# Substitutions in an antibody Fv modelled against a Nitrospirota toxin

The target was a toxin from Nitrospirota, possibly a single domain of the protein.

Target sequence: MVVNWDNDKNLQLKKERDITFEQVLIAIETGGLLDILDHPSKEGYPDQVVFLVRVNDYVYAVPTVIKKEEFFLKTIYPSRKYTDLYLPGNRRKKYED

Starting Fv, with the heavy and light chains each numbered sequentially: VH: QVQLVQSGAEVKKPGSSVKVSCKASGGSSDDNVISWVRQAPGQGLEWMGSIDRVFGVTNYAQKFQGRVTITADESTSTAYMELSSLRSEDTAVYYCAREEDFSLAHWGQGTLVTVSS VL: DIQMTQSPSSVSASVGDRVTITCRASQGINKGLNWYQQKPGKAPKLLIYAADSLQSGVPSRFSGSGSGTDFTLTISSLQPEDFATYYCQQSKYGPTFGQGTKVEIK

Predicted complex (target, then binder):
């Protein structure tokens, strides 16, 4: 299994969202993968999934393209919905800020 | 180049729903996110939510959670925002905007929605 | 949500003046901060992204700086077309805008 991403996107994510694909990968490997969501239109996009990943105190949605032996991570979206769902204690802290 | 064309102005009664469309043309296929931002008369900008048109990932502002639904039809390159249970304070111009490098680089012309009894 | 607080609420200035607008985030956002200009009756226009990167087609008299929680938009020499309302917006989490700063003719 190979996990890949665009290096320029990763630098932009670090700069603008303070999150990286390396952090996502580490979180997946250390028990932070919470769920894998299928694309809403499965028939048109069977190899596209969204990983829900806990990194520290927040949950991220990670659009991913799956090809044979490769997971290609496209980007990282912070998800308030899934943070509230999986980490309700942390919601009070984030919500009050 | 990149163009976002929104549906026309609407006048609605309290308690009803409105659905605004936003058709995108041009631009890069790598820019998948459409956001909706509203602005009440004389007020600031207020982000409502967004959708990644390819992966179907949505995100909503807490204020609108439960009242807003954002969808996309990839075959027509159109995003939709539906706001339900309308109140007079929902009177605003509703903008769609296309994200580029984590910023709202391209904006539609805006759609005035007036809620009055 | 991350709250964004702009200062000042309005600025009265003359053509040629240096104008500085500040924006403060309620928690650290690294460089995930954008600036927009809006004129009456028009959609907002992106000026600065990633705190300090100038959007294509925006005049070089506009500049941004900052990281973490404190950010600044500077107009080095105000022009007649710069009288507008300016908004900051964070991009680290679900986007939120500052309340706006109106730049008016003195």
């Amino acid at each position: 299994m190979v996990v890949n991403w665009d290096n320029d996107k990763n630098l932009q994510l670090k700069k603008e969202r303070d999150i990286t694909f390396e952090q996502v990968l580490i979180a997946i490997e250390t028990g932070g993968l919470l769920d894998i969501l299928d694309h809403p239109s499965k028939e048109g996009y069977p190899d596209q999934v969204v990983f829900l990943v806990r990194v520290n105190d927040y949950v991220y949605a990670v659009p991913t393209v799956i090809k044979k032996e490769e997971f290609f991570l496209k980007t990282i979206y912070p998800s308030r919905k899934y943070t509230d769902l999986y980490l309700p204690g942390n919601r009070r802290k984030k919500y009050e800020d | 180049q990149v163009q976002l064309v929104q549906s026309g102005a609407e006048v609605k009664k309290p308690g009803s729903s409105v659905k605004v469309s936003c058709k995108a043309s041009g631009g890069s296929s790598d820019d998948n996110v459409i956001s909706w931002v509203r602005q009440a008369p004389g007020q600031g900008l207020e982000w409502m939510g967004s959708i990644d048109r390819v992966f179907g990932v949505t995100n909503y502002a807490q204020k609108f959670q439960g009242r807003v639904t954002i969808t996309a039809d990839e075959s027509t390159s159109t995003a939709y925002m539906e706001l339900s249970s309308l109140r007079s304070e929902d009177t605003a111009v509703y903008y769609c905007a296309r994200e580029e490098d984590f910023s709202l680089a391209h904006w539609g012309q805006g759609t005035l929605v007036t809620v009055s009894s | 949500d991350i709250q964004m607080t702009q200062s000042p609420s309005s600025v009265s200035a003359s053509v040629g003046d240096r104008v500085t607008i500040t924006c403060r985030a309620s928690q650290g956002i690294n460089k995930g901060l954008n600036w927009y200009q809006q004129k009456p009756g028009k959609a907002p226009k992106l000026l600065i992204y990633a705190a300090d990167s100038l959007q294509s087609g925006v005049p070089s008299r506009f500049s941004g700086s900052g990281s973490g929680t404190d950010f600044t938009l500077t107009i080095s020499s105000l022009q007649p077309e710069d009288f507008a309302t300016y908004y900051c917006q964070q991009s680290k989490y679900g986007p939120t805008f500052g309340q706006g700063t109106k730049v008016e003719i003195k």

All structures and effects described here were predicted by computation, and none was measured.

## 1. Heavy p.Gly56Val

Heavy Gly56, in CDR-H2, made only marginal contact with His39 and Pro40 in a target loop. With valine in its place, computed binding went up relative to the starting design, and this variant became the incumbent.

Val56 packed against both loop residues. Glycine has no side chain to offer a neighbouring surface, so the gain probably came from placing a compact nonpolar group against the histidine and proline rings.

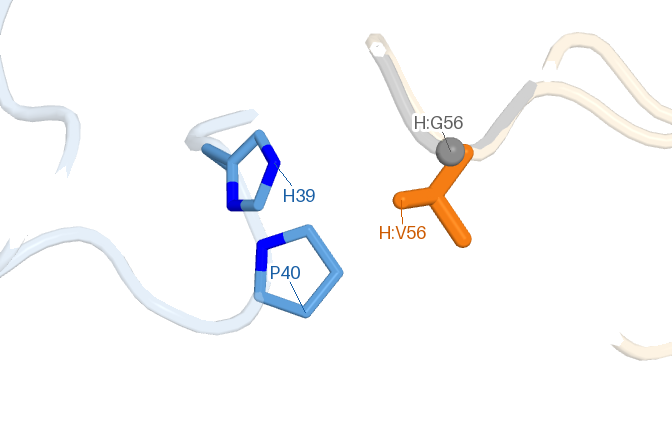
Heavy p.Gly56Val beside target His39 and Pro40, with the old side chain in gray, the new one in orange and target residues in blue. These views use one predicted model apiece and draw its polar contacts as dashes; the discussion ignores those that don't recur across predictions.

## 2. Heavy p.Thr58Ile, light p.Asn34Leu and light p.Tyr93Leu

Three substitutions were made together. Heavy Thr58 (CDR-H2) had grazed target Lys81, light Asn34 (CDR-L1) had grazed target Glu16, and light Tyr93 (CDR-L3) had rested on target Tyr58 and Pro78. Predicted affinity rose, and all three were carried into the new incumbent.

Neither Ile58 nor Leu34 held a steady contact with the target, while Leu93 covered the same residues as the tyrosine had. Elsewhere, heavy Phe55 reached target Val65, and light Asp52 lost its salt bridge to target Lys15. These shifts offered no clear explanation, and the gain could not be assigned to any one substitution.

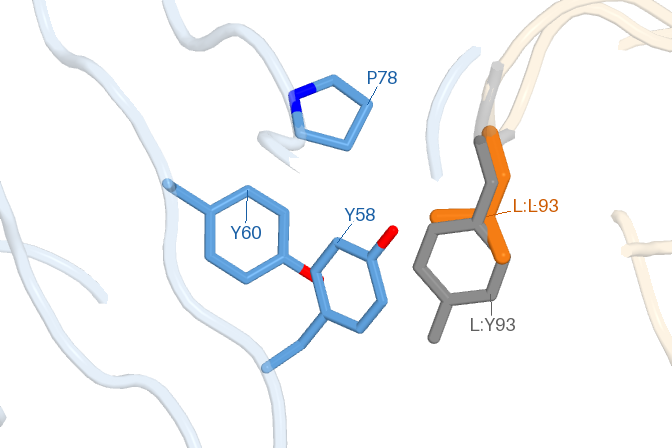
Light p.Tyr93Leu with target Tyr58, Tyr60 and Pro78.

## 3. Light p.Asn30Glu

Light Asn30, in CDR-L1, hydrogen-bonded to the backbone of target Lys14 and packed against target Lys15, near the end of a helix. Glutamate here was predicted to destabilize the complex severely, and the incumbent was retained.

The variant could not be placed on the target with confidence, so its contacts were unknown. Unlike asparagine, glutamate cannot donate a side-chain hydrogen bond to a backbone carbonyl. It may also have brought a negative charge too close to target Asp18.

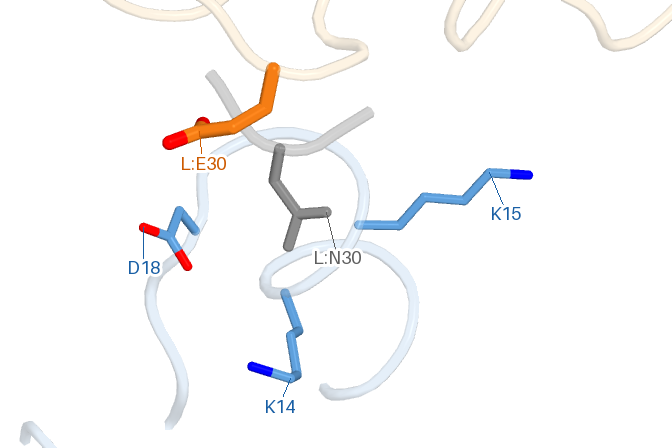
Light p.Asn30Glu with target Lys14, Lys15 and Asp18.

## 4. Light p.Asn30Ser

The same asparagine, with its contacts to target Lys14 and Lys15, was next replaced by serine. Predicted binding was essentially unchanged, and the substitution was not adopted.

Ser30 hydrogen-bonded to the backbone of target Lys15 and lay against target Asp18. One backbone bond had apparently been exchanged for another. Together with the glutamate result, this suggested that the position suited a small, neutral side chain able to donate a hydrogen bond.

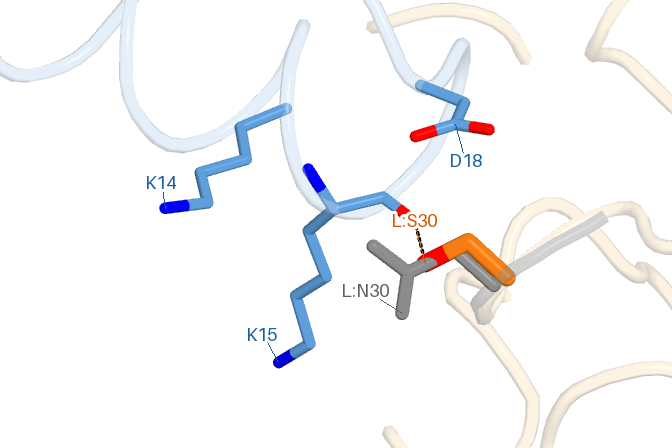
Light p.Asn30Ser with target Lys14, Lys15 and Asp18.

## 5. Light p.Ala50Val

Light Ala50, in CDR-L2, sat against Glu16 of the target helix. On substitution with valine, computed binding went down, so alanine was kept.

Val50 touched target Lys15 as well as Glu16, but the wider contact brought no benefit. A branched nonpolar side chain may have crowded the helix or shielded these charged residues from water without offering them a polar partner.

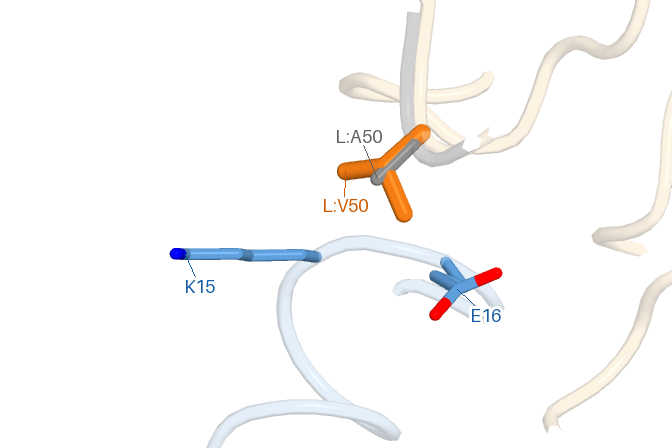
Light p.Ala50Val with target Lys15 and Glu16.

## 6. Heavy p.Val56Gly

Heavy Val56, which packed on target Pro40 in the incumbent, was returned to glycine. The reversion was expected to reduce affinity and was discarded.

Gly56 had no stable contact with the target. Neighbouring heavy Phe55 lost target Thr64 and Val65, although heavy Val57 picked up target Ala61. The result agreed with variant 1 in a different sequence background, supporting the inference that valine contributed by covering Pro40, and perhaps by steadying CDR-H2.

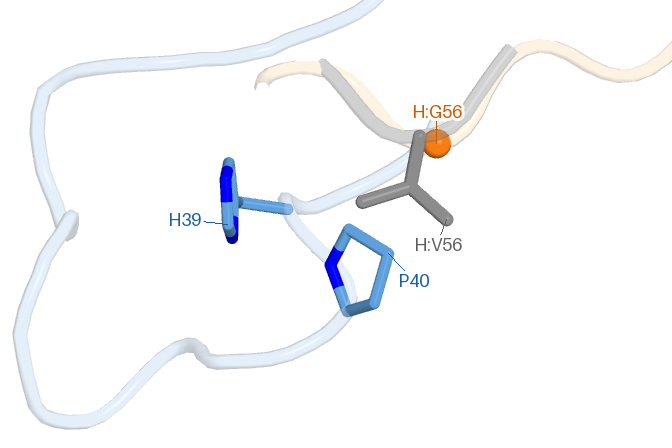
Heavy p.Val56Gly with target His39 and Pro40.

## 7. Light p.Gly32Ser

Light Gly32, in CDR-L1, formed a main-chain hydrogen bond with the backbone of target Lys15. Predicted affinity fell when it became serine, and the incumbent stood.

Ser32 bonded to the backbone of target Glu16 and Asp18. New hydrogen bonds also joined light Asn30 to target Asp18 and heavy Asp101 to target Gln12. However, Asn30 lost its hold on target Lys14 and Lys15, and light Lys31 lost its backbone bond to target Lys15. Even a small side chain seemed to displace the loop from the helix, at a cost the new bonds did not repay.

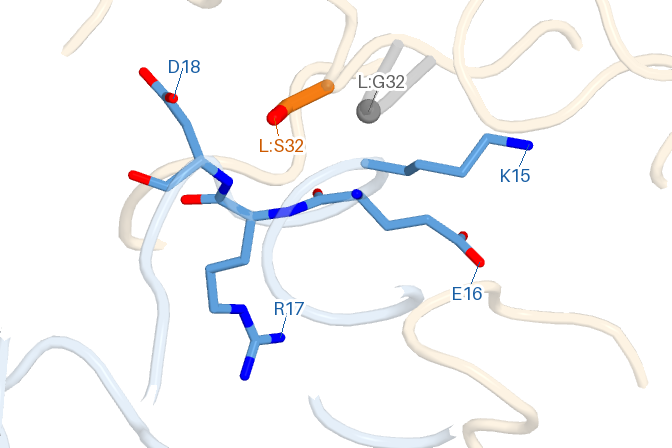
Light p.Gly32Ser with target Lys15, Glu16, Arg17 and Asp18.

## 8. Heavy p.Phe55Pro, light p.Tyr49His and light p.Leu93Tyr

Heavy Phe55, in CDR-H2, lay across target Gln48, Val50, Pro63, Thr64, Val65 and Lys74, a surface formed mostly by strands. Light Tyr49, in the framework, only brushed target Glu16, and light Leu93 packed on target Tyr58 and Pro78. With all three replaced, predicted binding was sharply reduced, and none of the substitutions was kept.

No reliable binding pose emerged. Proline was the most plausible cause, since it removed a broadly packed aromatic ring and would constrain the loop backbone, whereas Tyr93 had been accommodated in earlier designs. The combined variant could not establish this, however.

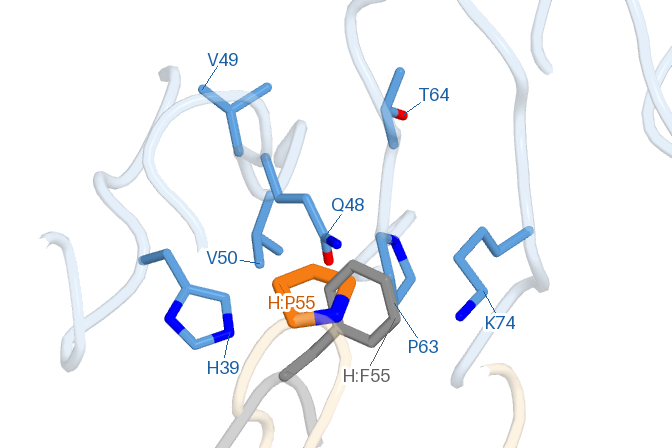
Heavy p.Phe55Pro with target His39, Gln48, Val49, Val50, Pro63, Thr64 and Lys74.

## 9. Heavy p.Asp52Thr

Heavy Asp52, in CDR-H2, both hydrogen-bonded to and packed against target Tyr77. Threonine was predicted to destabilize the complex and was not carried forward.

Thr52 preserved the packing but not the hydrogen bond. Heavy Val57 gained target Ala61 and heavy Asn59 bonded to the backbone of target Pro78, while heavy Phe55 lost target Val65. A carboxylate is a good acceptor for a tyrosine hydroxyl, and losing that pairing probably accounted for the decline.

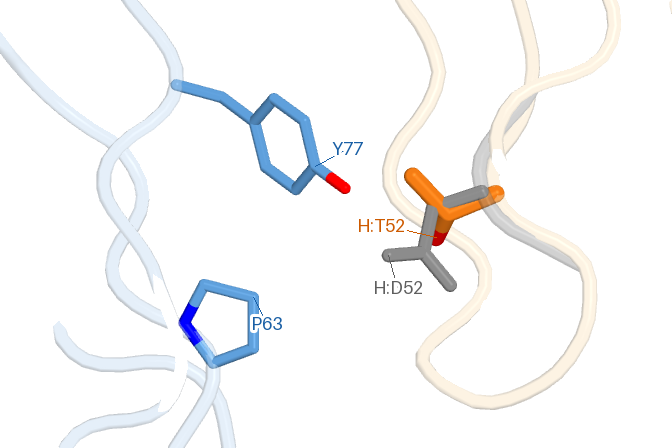
Heavy p.Asp52Thr with target Pro63 and Tyr77.

## 10. Light p.Gly94Phe

Light Gly94, in CDR-L3, had only a glancing contact with target Pro78. Phenylalanine at this position was expected to enhance affinity, and the variant replaced the incumbent.

Phe94 packed along target Pro78, Ser79 and Arg80. Heavy Asn59 formed hydrogen bonds to the backbone of target Pro78 and Arg80, and heavy Val57 reached target Ala61. Packing was lost between heavy Phe55 and target Val65, and between heavy Gln62 and target Arg80. The ring probably filled vacant space, where proline and arginine both make favourable partners for an aromatic group.

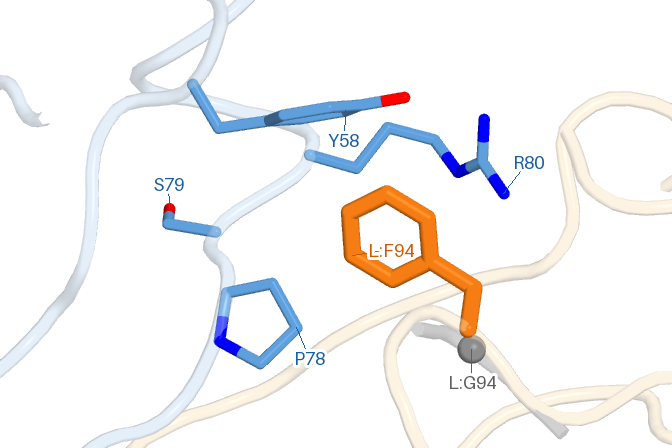
Light p.Gly94Phe with target Tyr58, Pro78, Ser79 and Arg80.

## 11. Light p.Gly32Ile

In the new incumbent, light Gly32 lay in light contact with target Lys15 and Glu16. Isoleucine sent computed binding steeply down, and glycine was retained.

The prediction gave no trustworthy arrangement of the complex. Because serine had been unfavourable and the bulkier isoleucine was far more so, lack of room was the likely explanation. The faint contacts of glycine therefore did not necessarily mark a cavity waiting to be filled.

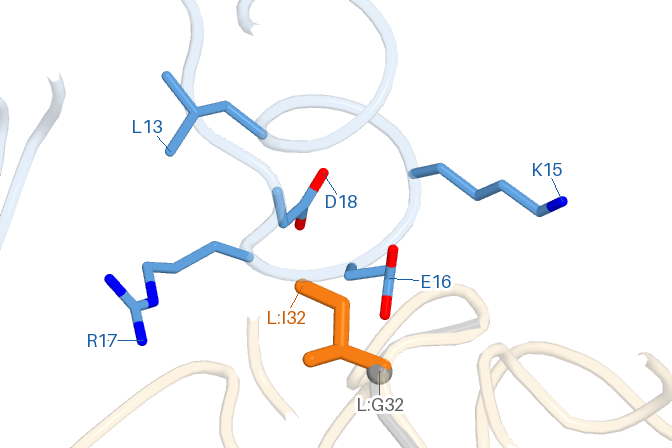
Light p.Gly32Ile, overlaid on the pose of the earlier design, with target Leu13, Lys15, Glu16, Arg17 and Asp18.

## 12. Heavy p.Asp101Val

Heavy Asp101, in CDR-H3, skirted target Gln12 and Glu16. Replacing it with valine left predicted affinity about level, and the incumbent did not change.

Val101 packed on target Gln12, while the salt bridge between heavy Glu99 and target Arg17 disappeared. The two changes may have offset each other, or this peripheral position may simply have mattered little.

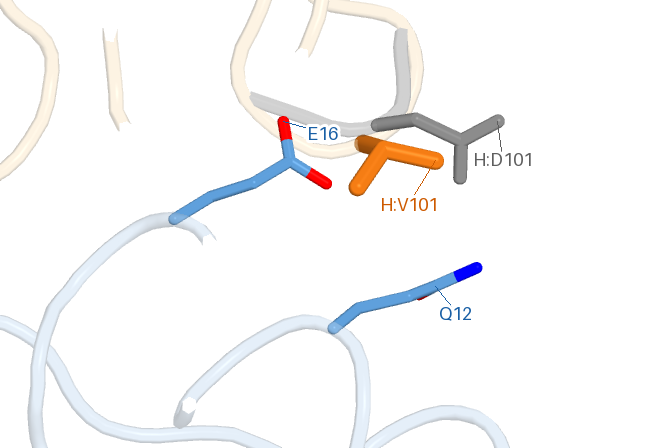
Heavy p.Asp101Val with target Gln12 and Glu16.

## 13. Light p.Lys31Ser

Light Lys31, in CDR-L1, packed against target Lys15 and shared a backbone-to-backbone hydrogen bond with it. Serine made no appreciable difference to computed binding and was not taken up.

Ser31 kept both interactions. Nearby, light Asn30 traded its packing on target Lys15 for a hydrogen bond to target Asp18, and light Ser91 lost its bond to the backbone of target Glu16. Position 31 appeared to act mainly through its main chain, making the long, charged side chain dispensable.

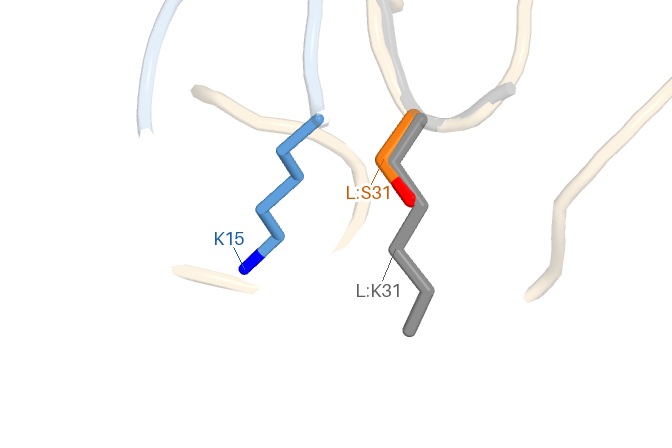
Light p.Lys31Ser with target Lys15.

## 14. Heavy p.Asp52Ser, heavy p.Asn59Gly and light p.Phe94Met

These substitutions all bordered the same stretch of the target. Heavy Asp52 engaged target Tyr77, heavy Asn59 (CDR-H2) bonded to the backbone of target Pro78 and Arg80, and light Phe94 covered target Pro78, Ser79 and Arg80. Predicted binding was reduced, and the set was rejected.

Ser52 had no persistent contact, Gly59 only grazed target Arg80 and Lys81, and Met94 kept target Pro78 and Arg80 but lost Ser79. CDR-H2 also rearranged: heavy Ile58 gained backbone bonds to target Arg80 and Lys81, heavy Val54 exchanged its bond to target His39 for packing, and heavy Phe55 lost target Gln48 and Lys74. Each substitution gave up a contact, so their individual costs could not be separated.

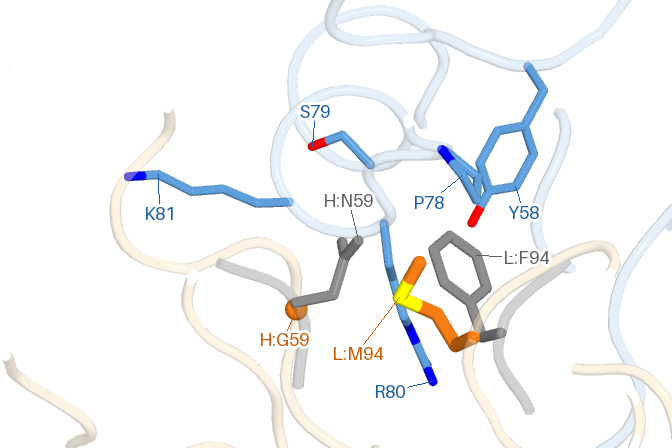
Light p.Phe94Met and heavy p.Asn59Gly with target Tyr58, Pro78, Ser79, Arg80 and Lys81.

## 15. Heavy p.Phe102Trp

Heavy Phe102, in CDR-H3, lay along the helical face formed by target Lys9, Gln12, Leu13, Glu16 and Arg17. Enlarging it to tryptophan lowered predicted affinity, so phenylalanine remained.

Trp102 contacted the same residues and no others. Heavy Glu99 lost its salt bridge to target Arg17, and heavy framework Glu74 lost its hydrogen bond to target Tyr45. The larger ring may have nudged the Fv out of its preferred position. The salt bridge alone was a doubtful explanation, as variant 12 had lost it without a net penalty.

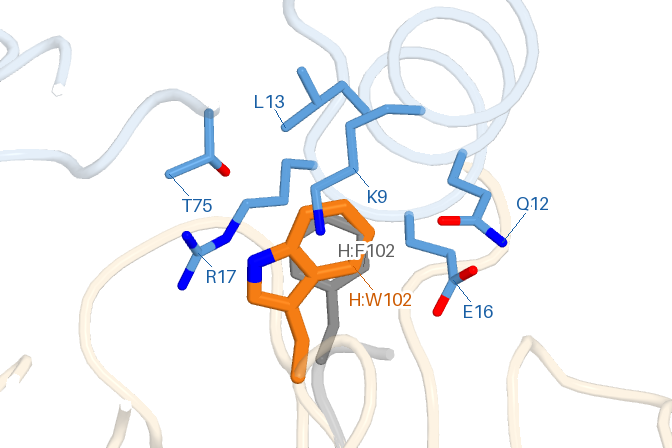
Heavy p.Phe102Trp with target Lys9, Gln12, Leu13, Glu16, Arg17 and Thr75.

## 16. Heavy p.Asp52Trp

Heavy Asp52, still hydrogen-bonded to and packed against target Tyr77, was replaced by tryptophan. Computed binding went down, and the incumbent was kept.

Trp52 spread over target Pro63, Thr75 and Tyr77 but did not reproduce the hydrogen bond. In the heavy chain, Val54, Phe55 and Asp101 gained contacts with target Tyr45, His39 and Gln12, respectively, while Phe55, Val57 and Glu74 lost theirs with target Lys74, Val50 and Tyr45. Every replacement tried at position 52 had lacked the bond to Tyr77, suggesting that it was worth more than extra packing.

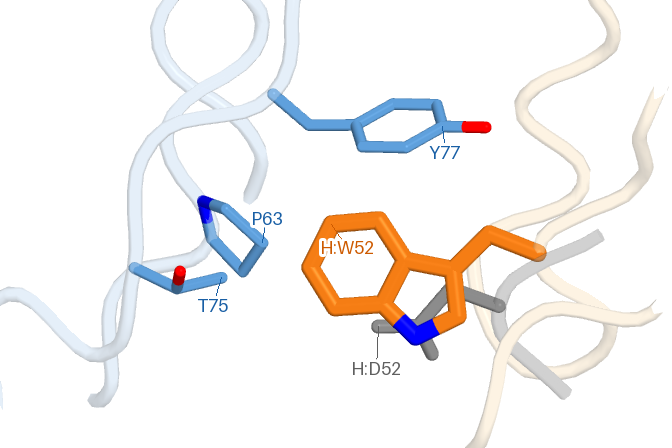
Heavy p.Asp52Trp with target Pro63, Thr75 and Tyr77.

## Final design and preferences of the target

Variant 10 was the best design overall, with a confidently modelled interface and predicted binding greatly improved over the start. It carried heavy p.Gly56Val and p.Thr58Ile, together with light p.Asn34Leu, p.Tyr93Leu and p.Gly94Phe.

Final sequence: VH: QVQLVQSGAEVKKPGSSVKVSCKASGGSSDDNVISWVRQAPGQGLEWMGSIDRVFVVINYAQKFQGRVTITADESTSTAYMELSSLRSEDTAVYYCAREEDFSLAHWGQGTLVTVSS VL: DIQMTQSPSSVSASVGDRVTITCRASQGINKGLLWYQQKPGKAPKLLIYAADSLQSGVPSRFSGSGSGTDFTLTISSLQPEDFATYYCQQSKLFPTFGQGTKVEIK

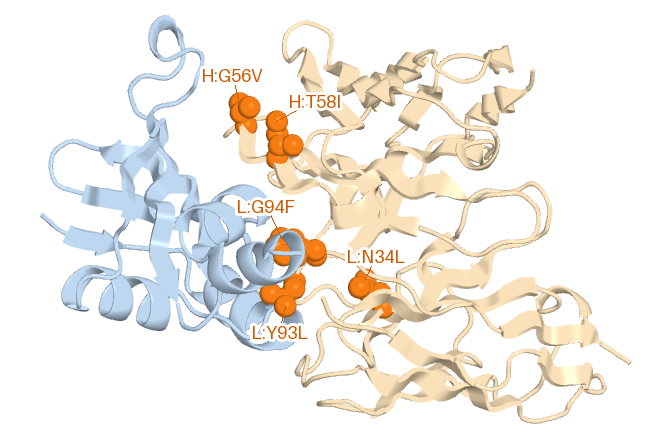
The whole final complex, with the target in pale blue, the Fv in pale orange and side chains that differ from the start as orange spheres.

Beside the target's loops, the predictions favoured nonpolar side chains in place of two glycines: valine at heavy 56 against target Pro40, and phenylalanine at light 94 along target Pro78 to Arg80. They also favoured aspartate at heavy 52 as a hydrogen-bond partner for target Tyr77. Heavy Phe55 on the target strands, heavy Asn59 on the target backbone and light Leu93 on target Tyr58 and Pro78 belonged to the best modelled interface, although none was tested alone.

Along the target helix ending at Arg17, the predictions favoured a close fit without added bulk: glycine at light 32, alanine at light 50, phenylalanine at heavy 102 and a small, neutral hydrogen-bond donor at light 30. Light 31 and heavy 101 tolerated the changes tried. The predictions argued against negative charge at light 30, larger side chains against the helix, and trading the bond to target Tyr77 for more contact area.